# Minibinder mutations against a DUF4332 domain-containing protein

The target is a DUF4332 domain-containing protein from Candidatus Bathyarchaeota archaeon.

Target sequence (possibly a single domain): MEEEKPEVAAPKTFIELTKVKGIGPKWSERLRNAGVNSADELAKCNSKELAEKLGVSEKIVSRWIRNANEIVANK

Starting binder: MSEKIIEFYAKKFRKEGKEFMEEFAEDFKESGYSKKEFLFFFAAHVDDKEGLNLSEEEIEELVEEILKIIMS

The two are predicted to dock like this:
Amino acid sequence: MEEEKPEVAAPKTFIELTKVKGIGPKWSERLRNAGVNSADELAKCNSKELAEKLGVSEKIVSRWIRNANEIVANK
Amino acid sequence: MSEKIIEFYAKKFRKEGKEFMEEFAEDFKESGYSKKEFLFFFAAHVDDKEGLNLSEEEIEELVEEILKIIMS
Repeated sequence: MEEEKPEVAAPKTFIELTKVKGIGPKWSERLRNAGVNSADELAKCNSKELAEKLGVSEKIVSRWIRNANEIVANK
Repeated sequence: MSEKIIEFYAKKFRKEGKEFMEEFAEDFKESGYSKKEFLFFFAAHVDDKEGLNLSEEEIEELVEEILKIIMS
């Protein structure tokens, strides 16, 4: 029996983090550990707060958020 | 952009860039990062650590200069 997790809370615009330019398997995992599970959620984050939480430059996080917003808007 | 700042970042890249790239190589390849985008990520990381507070535009200029050095 495959394991089923109750992940039904995903929004209708749920877009995988790896769809955001510059985010691959490792960064998507770290973002999920920080509580960010989709591009929609990433698009709403504060860049400074997220950058501090991840230990990454705010300039990079700002680019991720911008790219995420473009993807979300495109849907 | 000061030549001394460019040389500082180029030296940092030669010293630390390989380890940094290897740590996230899969993300850089799978996410569509170009060489410029990788260098931007690295330079922004170093700027954050060194506290130089370079602007995004200044880091982009720095990346262009570093590319000239490593591609030559």

All structures and binding effects here are computed predictions, not measurements.

## Trial 1: Y33A

Binder loop residue Y33 rests against target G22. On a quick pass, Y33A seems neutral for predicted binding and is not kept. Alanine only grazes target K21 and G22. Binder S31 gains a hydrogen bond to the target G22 backbone, which may offset the lost ring.

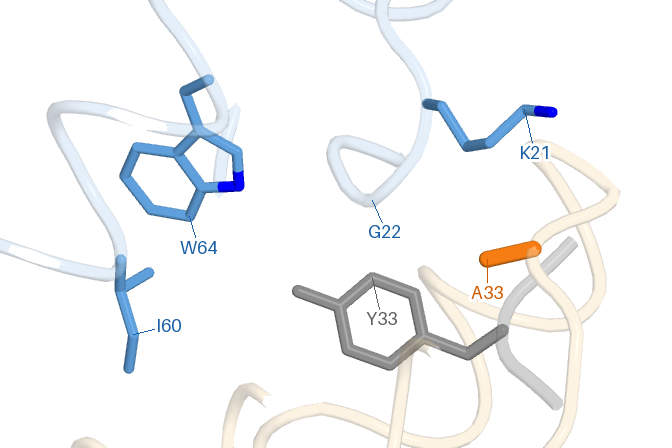
Y33A, with the old side chain gray, the new one orange, and target K21, G22, I60 and W64 blue. Throughout, dashed lines are the polar contacts of just the one model drawn; the text goes by what most predictions agree on, which may be fewer bonds.

## Trial 2: F28L/I59V/I70L

Binder I59 in helix 3 touches target K59, while binder F28 and I70 have no steady target contact. As far as predicted binding goes, the set is neutral and is dropped. V59 keeps the contact and L28 brushes target G22, so these hydrophobic swaps seem to change little.

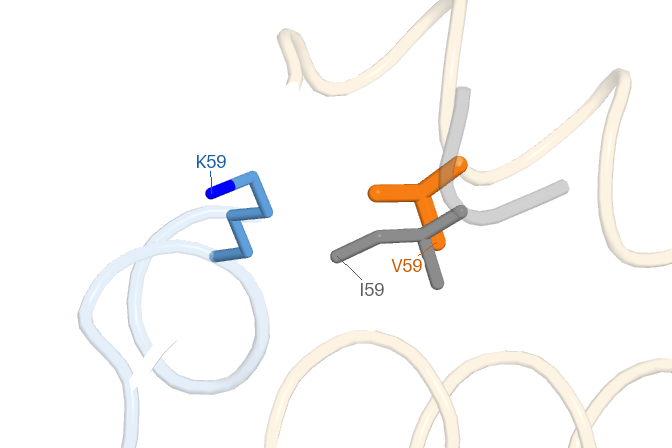
I59V beside target K59.

## Trial 3: V63A

Binder V63 in helix 3 makes no steady target contact. With V63A in place, the binder is predicted to match the running best, which stays. Alanine makes no steady contact either.

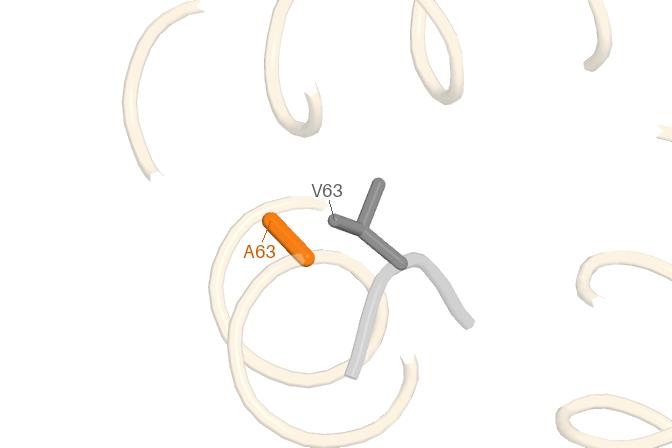
V63A, with no target residue close enough to draw.

## Trial 4: D27E/E30W/I59W

In binder helix 1, D27 hydrogen-bonds to the backbone of target G24, K26 and W27, and binder E30 lies against target P25. Binder I59 meets target K59. The mutations seem to hurt predicted binding and are discarded. The variant cannot be placed reliably on the target. Aspartate appears to cap the start of a target helix, a job that longer glutamate may do poorly, though either tryptophan could also be responsible.

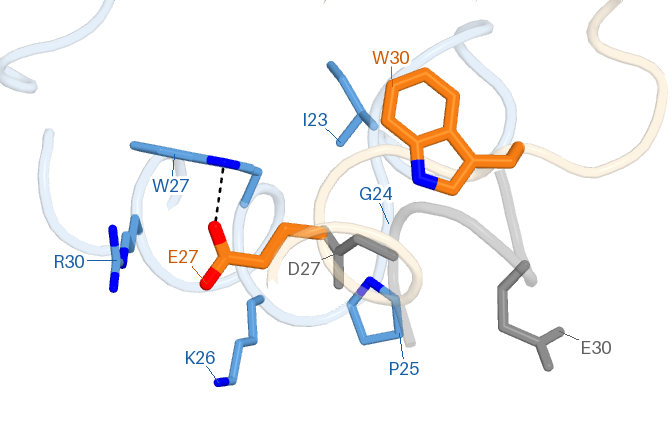
D27E and E30W near target G24, P25, K26 and W27.

## Trial 5: F41D

F41 in binder helix 2 contacts target W27 and I60. For predicted binding, F41D is neutral and is not kept. Aspartate still touches target I60 and forms a salt bridge with target R63, while binder E60 loses its own bridge to that arginine. The gains and losses may cancel.

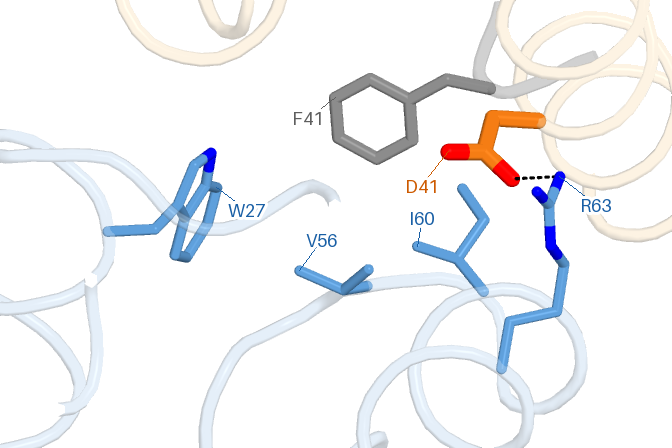
F41D among target W27, V56, I60 and R63.

## Trial 6: I5L/E22A/Y33A/D48Y

Binder I5 and E22 in helix 1 lack steady target contacts. Binder Y33 touches target G22, and D48 in binder helix 2 touches target S57. With these mutations, the binder is predicted to outbind the running best and replaces it.

Y48 lies along target G55, V56 and S57 and hydrogen-bonds to the G55 backbone, while binder A33 meets target K21. A broad ring covering the target loop is a plausible source of the gain, but this trial does not isolate it.

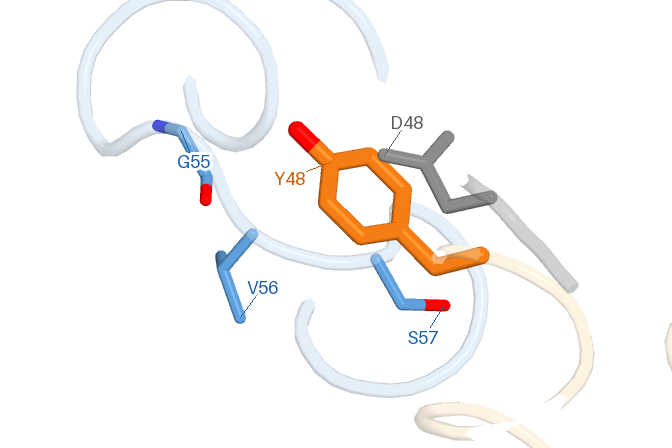
D48Y beside target G55, V56 and S57.

## Trial 7: E37Y/D47E

In binder helix 2, E37 skims target K21, R63 and N67, and binder D47 forms a salt bridge with target K59. The pair seems binding-neutral in the prediction and is dropped. Y37 hydrogen-bonds to target N67 and the K21 backbone, and binder E47 preserves the bridge. Binder F41 loses contact with target R63, perhaps offsetting the new bonds.

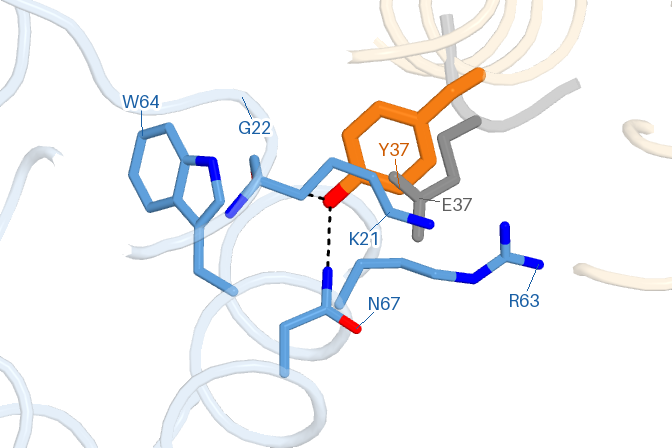
E37Y near target K21, R63 and N67.

## Trial 8: F28L/F41D

Binder F28 in helix 1 touches target G22, and binder F41 now touches target G22, I60, R63 and W64. For predicted binding, the pair is beneficial and is carried forward.

L28 keeps its contact, and D41 touches target I60 and pairs with R63. Binder A22 and E23 gain backbone hydrogen bonds with target K26 and W27, and binder F24 reaches target V56. Both mutations appear in earlier neutral trials, so the gain seems to depend on context. Removing both rings may let helix 1 settle closer.

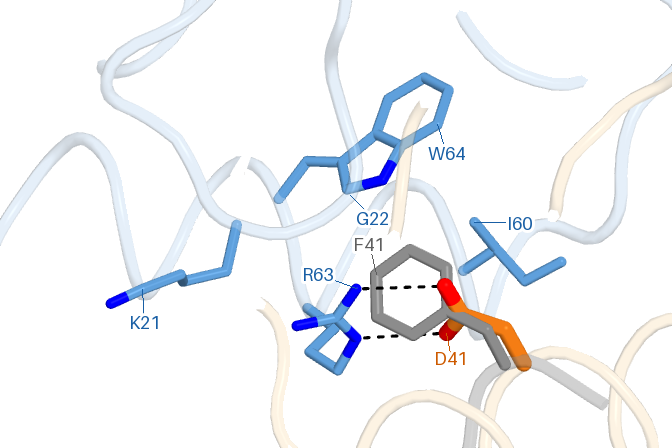
F41D among target G22, I60, R63 and W64.

## Trial 9: F40M/I59V

F40 in binder helix 2 lies against target K59 and R63, and binder I59 touches the same lysine. With F40M/I59V, the binder is predicted to fall far short of the running best, which stays. V59 holds its contact, but M40 has none. Since I59V is tolerated in trial 2, the likelier cause is losing a flat ring that supports two long, flexible target side chains.

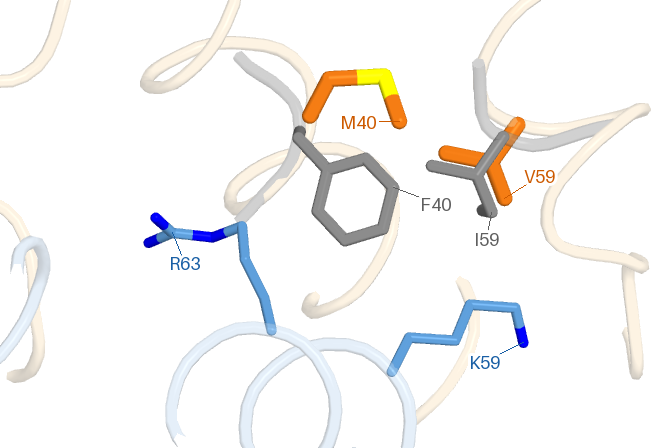
F40M and I59V beside target K59 and R63.

## Trial 10: D47H/L54Q/E56D

Three binder residues converge on target K59: D47 by a salt bridge, loop residue L54 by a backbone hydrogen bond, and E56 in helix 3 by packing. E56 also pairs with target R66. The set seems to hurt predicted binding badly and is discarded. No reliable bound arrangement emerges. Losing the charge at binder position 47 may contribute, but the effects cannot be separated.

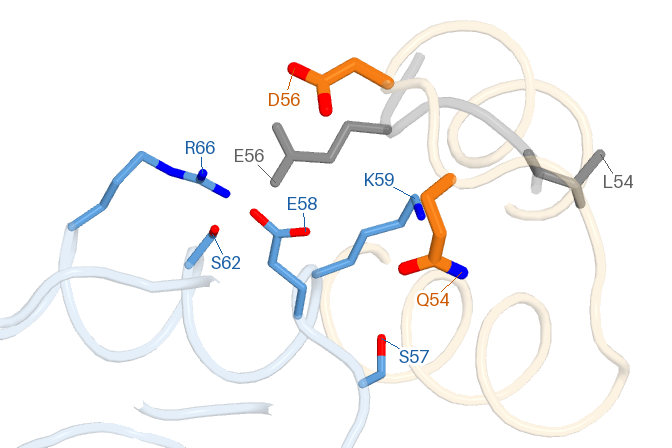
E56D and L54Q, laid onto the earlier design's pose, near target K59, S62 and R66.

## Trial 11: A22E/A33Y/D41F/Y48E

Binder A22 has a backbone hydrogen bond with target K26, and binder A33 grazes target K21 and G22. Binder D41 engages target I60 and R63, and binder Y48 covers target G55 to S57. For predicted binding, the set is strongly detrimental and is dropped.

Y33 and F41 both pack against the target, but E22 loses the hydrogen bond, position 41 loses its salt bridge, and E48 reaches only target S57. Undoing much of trials 6 and 8 probably costs more than the restored rings provide.

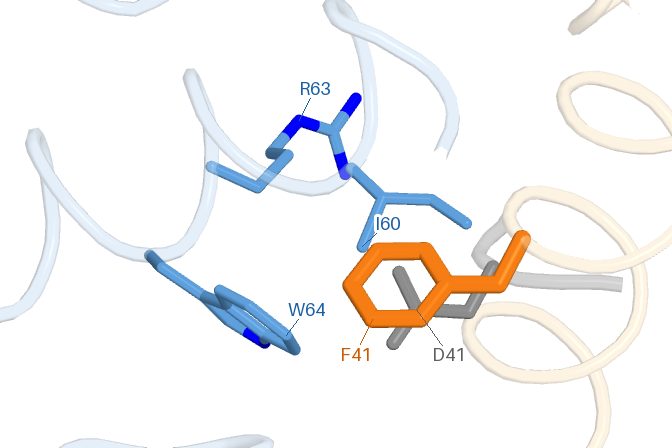
D41F beside target I60, R63 and W64.

## Trial 12: A25G/F38M/I59V

Binder A25 in helix 1 and F38 in helix 2 have no steady target contact, while binder I59 touches target K59. With these mutations, the binder is predicted to outbind the running best and takes its place.

V59 keeps its contact, and G25 and M38 gain none. Binder E23 and A44 now pack against target W27 and K59, respectively. Smaller side chains may let the binder's helices adjust, though no single mutation can be credited.

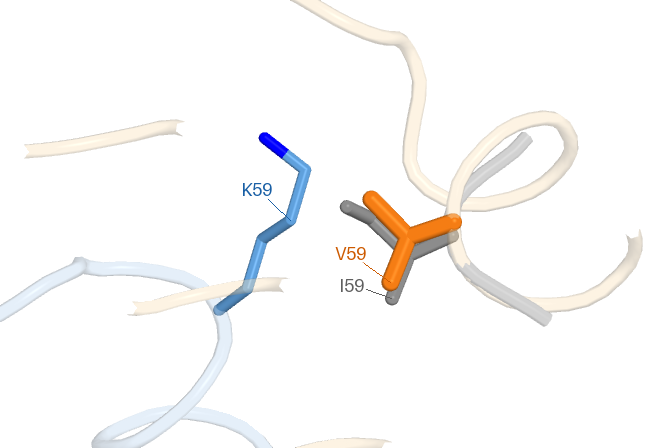
I59V next to target K59.

## Trial 13: E23W/L28D/S31I/D41Y

Binder E23 in helix 1 forms salt bridges with target K26 and R30 and contacts W27. Binder L28 touches target G22, while binder S31 bonds to that glycine's backbone and touches target K21. Binder D41 engages target I60 and R63. The set seems to hurt predicted binding and is not kept.

The binder shifts on the target. W23 and Y41 make broad contacts, but D28 and I31 have no steady ones. The added aromatic surface apparently fails to repay the lost salt bridges and loop contacts.

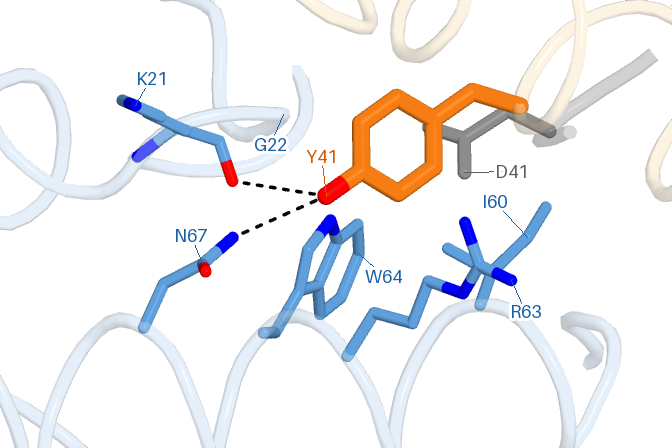
D41Y among target K21, I60, R63, W64 and N67.

## Trial 14: E23W/S31E/D47T

Binder E23 pairs with target K26 and R30, binder S31 bonds to the target G22 backbone, and binder D47 pairs with target K59. For predicted binding, the set is strongly detrimental and is discarded. The variant has no dependable placement. Removing two bridging acids and lengthening a side chain beside the target loop could each contribute.

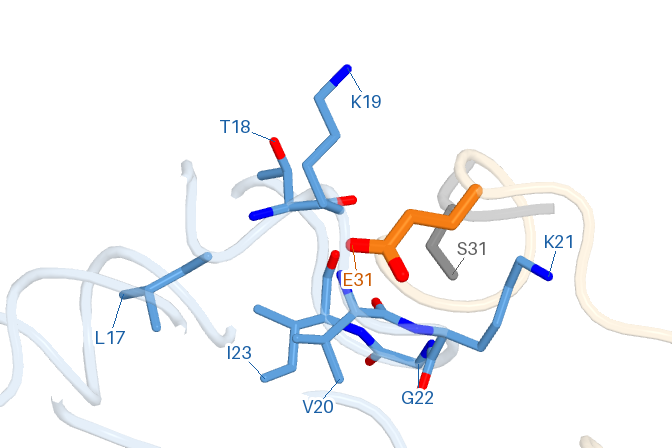
S31E, laid onto the earlier design's pose, near target V20, K21, G22 and I23.

## Trial 15: V63A

Binder V63 still has no steady target contact. With V63A in place, the binder is predicted to outbind the running best, and the mutation is kept. A63 gains no contact, so the interface does not explain the result. The same mutation is neutral in trial 3, suggesting that its effect depends on the changes adopted since.

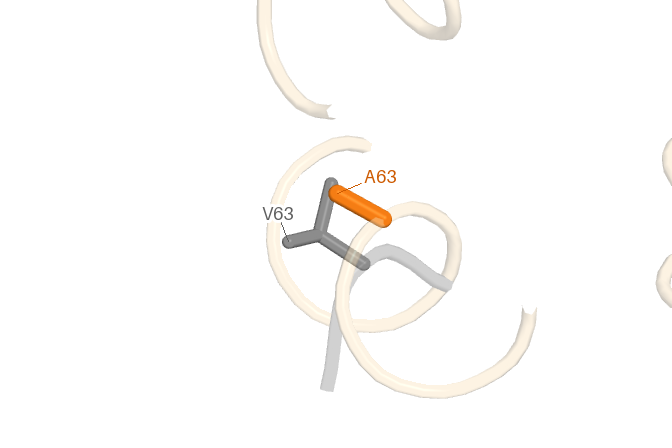
V63A, with no target residue near enough to show.

## Trial 16: K18E/F40M/L67V

Binder K18 in helix 1 and L67 in helix 3 lack steady target contacts, while binder F40 rests on target K59 and R63. The set seems to hurt predicted binding severely and is dropped. E18 and V67 remain off the interface, and M40 only brushes target R63. The parallel with trial 9 points to F40M, although it is never tested alone.

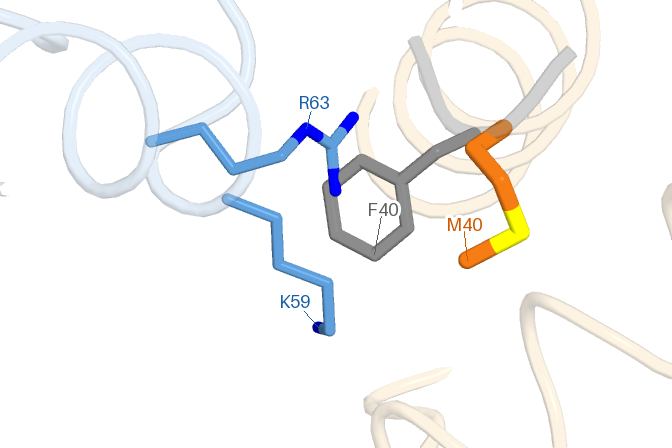
F40M beside target K59 and R63.

## Trial 17: D47Y

Binder D47 forms a salt bridge with target K59. As far as predicted binding goes, D47Y is strongly detrimental and is discarded. Tyrosine finds no steady contact, and binder V59 also loses touch with the lysine. Glutamate is tolerated here in trial 7, so the negative charge is probably what matters.

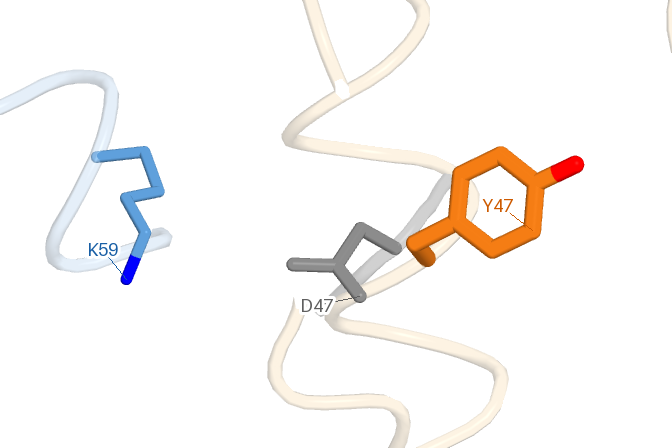
D47Y beside target K59.

## Trial 18: K11R/E57K/E64D

Binder K11 in helix 1 and E57 and E64 in helix 3 make no steady target contacts. With these mutations, the binder is predicted to match the running best, which stays. The new residues also sit off the interface, which may explain why even a charge reversal is tolerated.

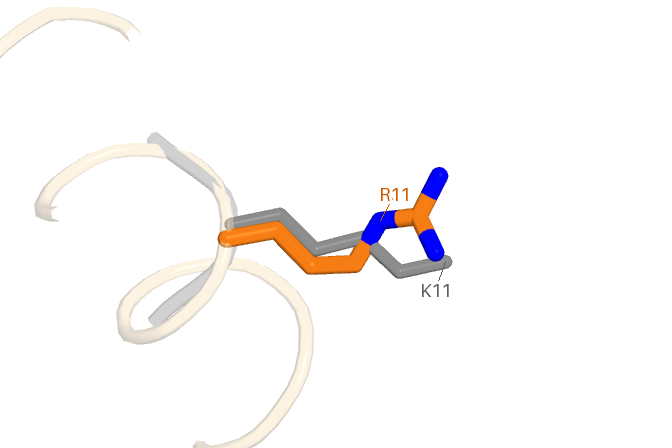
K11R, with no target residue close enough to draw.

## Trial 19: Y48N

Binder Y48 spans target G55, V56 and S57. On a quick pass, Y48N seems to hurt predicted binding and is not kept. Asparagine reaches only target S57, as aspartate and glutamate do, suggesting that tyrosine helps by covering more of the loop.

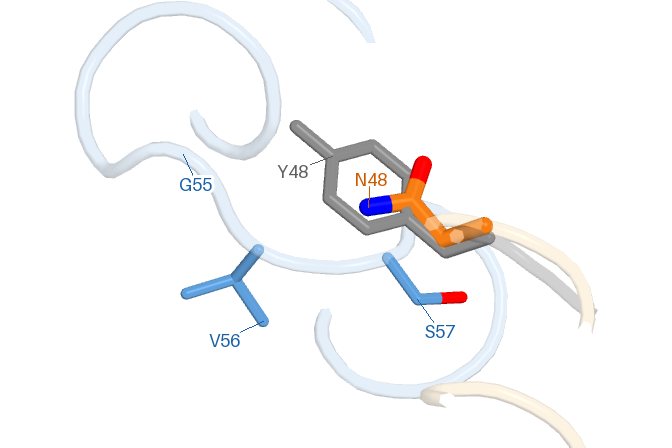
Y48N beside target G55, V56 and S57.

## The overall best: I5L/E22A/A25G/F28L/Y33A/F38M/F41D/D48Y/I59V/V63A

The overall best combines trials 6, 8, 12 and 15. It is predicted to bind far better than the starting design, and its interface is modelled with confidence.

Final binder: MSEKLIEFYAKKFRKEGKEFMAEFGEDLKESGASKKEMLFDFAAHVDYKEGLNLSEEEVEELAEEILKIIMS

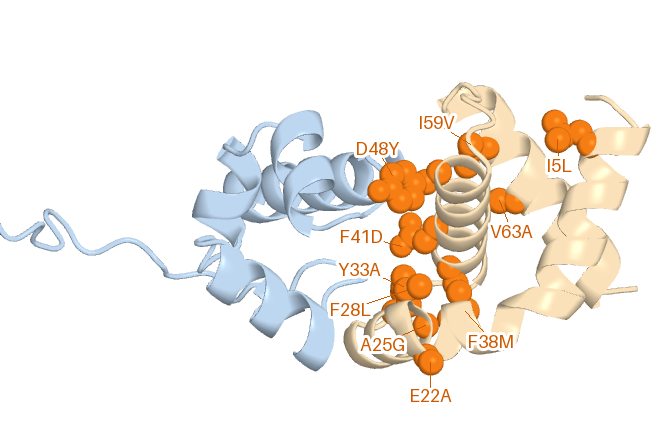
The final complex, with the target pale blue, the binder pale orange, and side chains that differ from the start as orange spheres.

## What this target wants from a binder

The predictions favor acids facing the target's basic side chains: binder E23, D41, D47 and E56 opposite target R30, R63, K59 and R66, respectively. The evidence is strongest for D47, while any benefit of D41 depends on context. They also favor aromatic rings at binder F40, against target K59 and R63, and at binder Y48, across target G55 to S57.

In helix 1, the favored design keeps short polar side chains at D27 and S31 to bond with the target backbone, and hydrophobic F24 against target W27, V56 and I60. Smaller residues at binder positions 25, 38 and 63 accompany predicted gains without steadily touching the target.

The predictions argue against removing the charge at binder position 47, giving up the rings at 40 or 48, and, less certainly, enlarging the side chains at 27 or 31.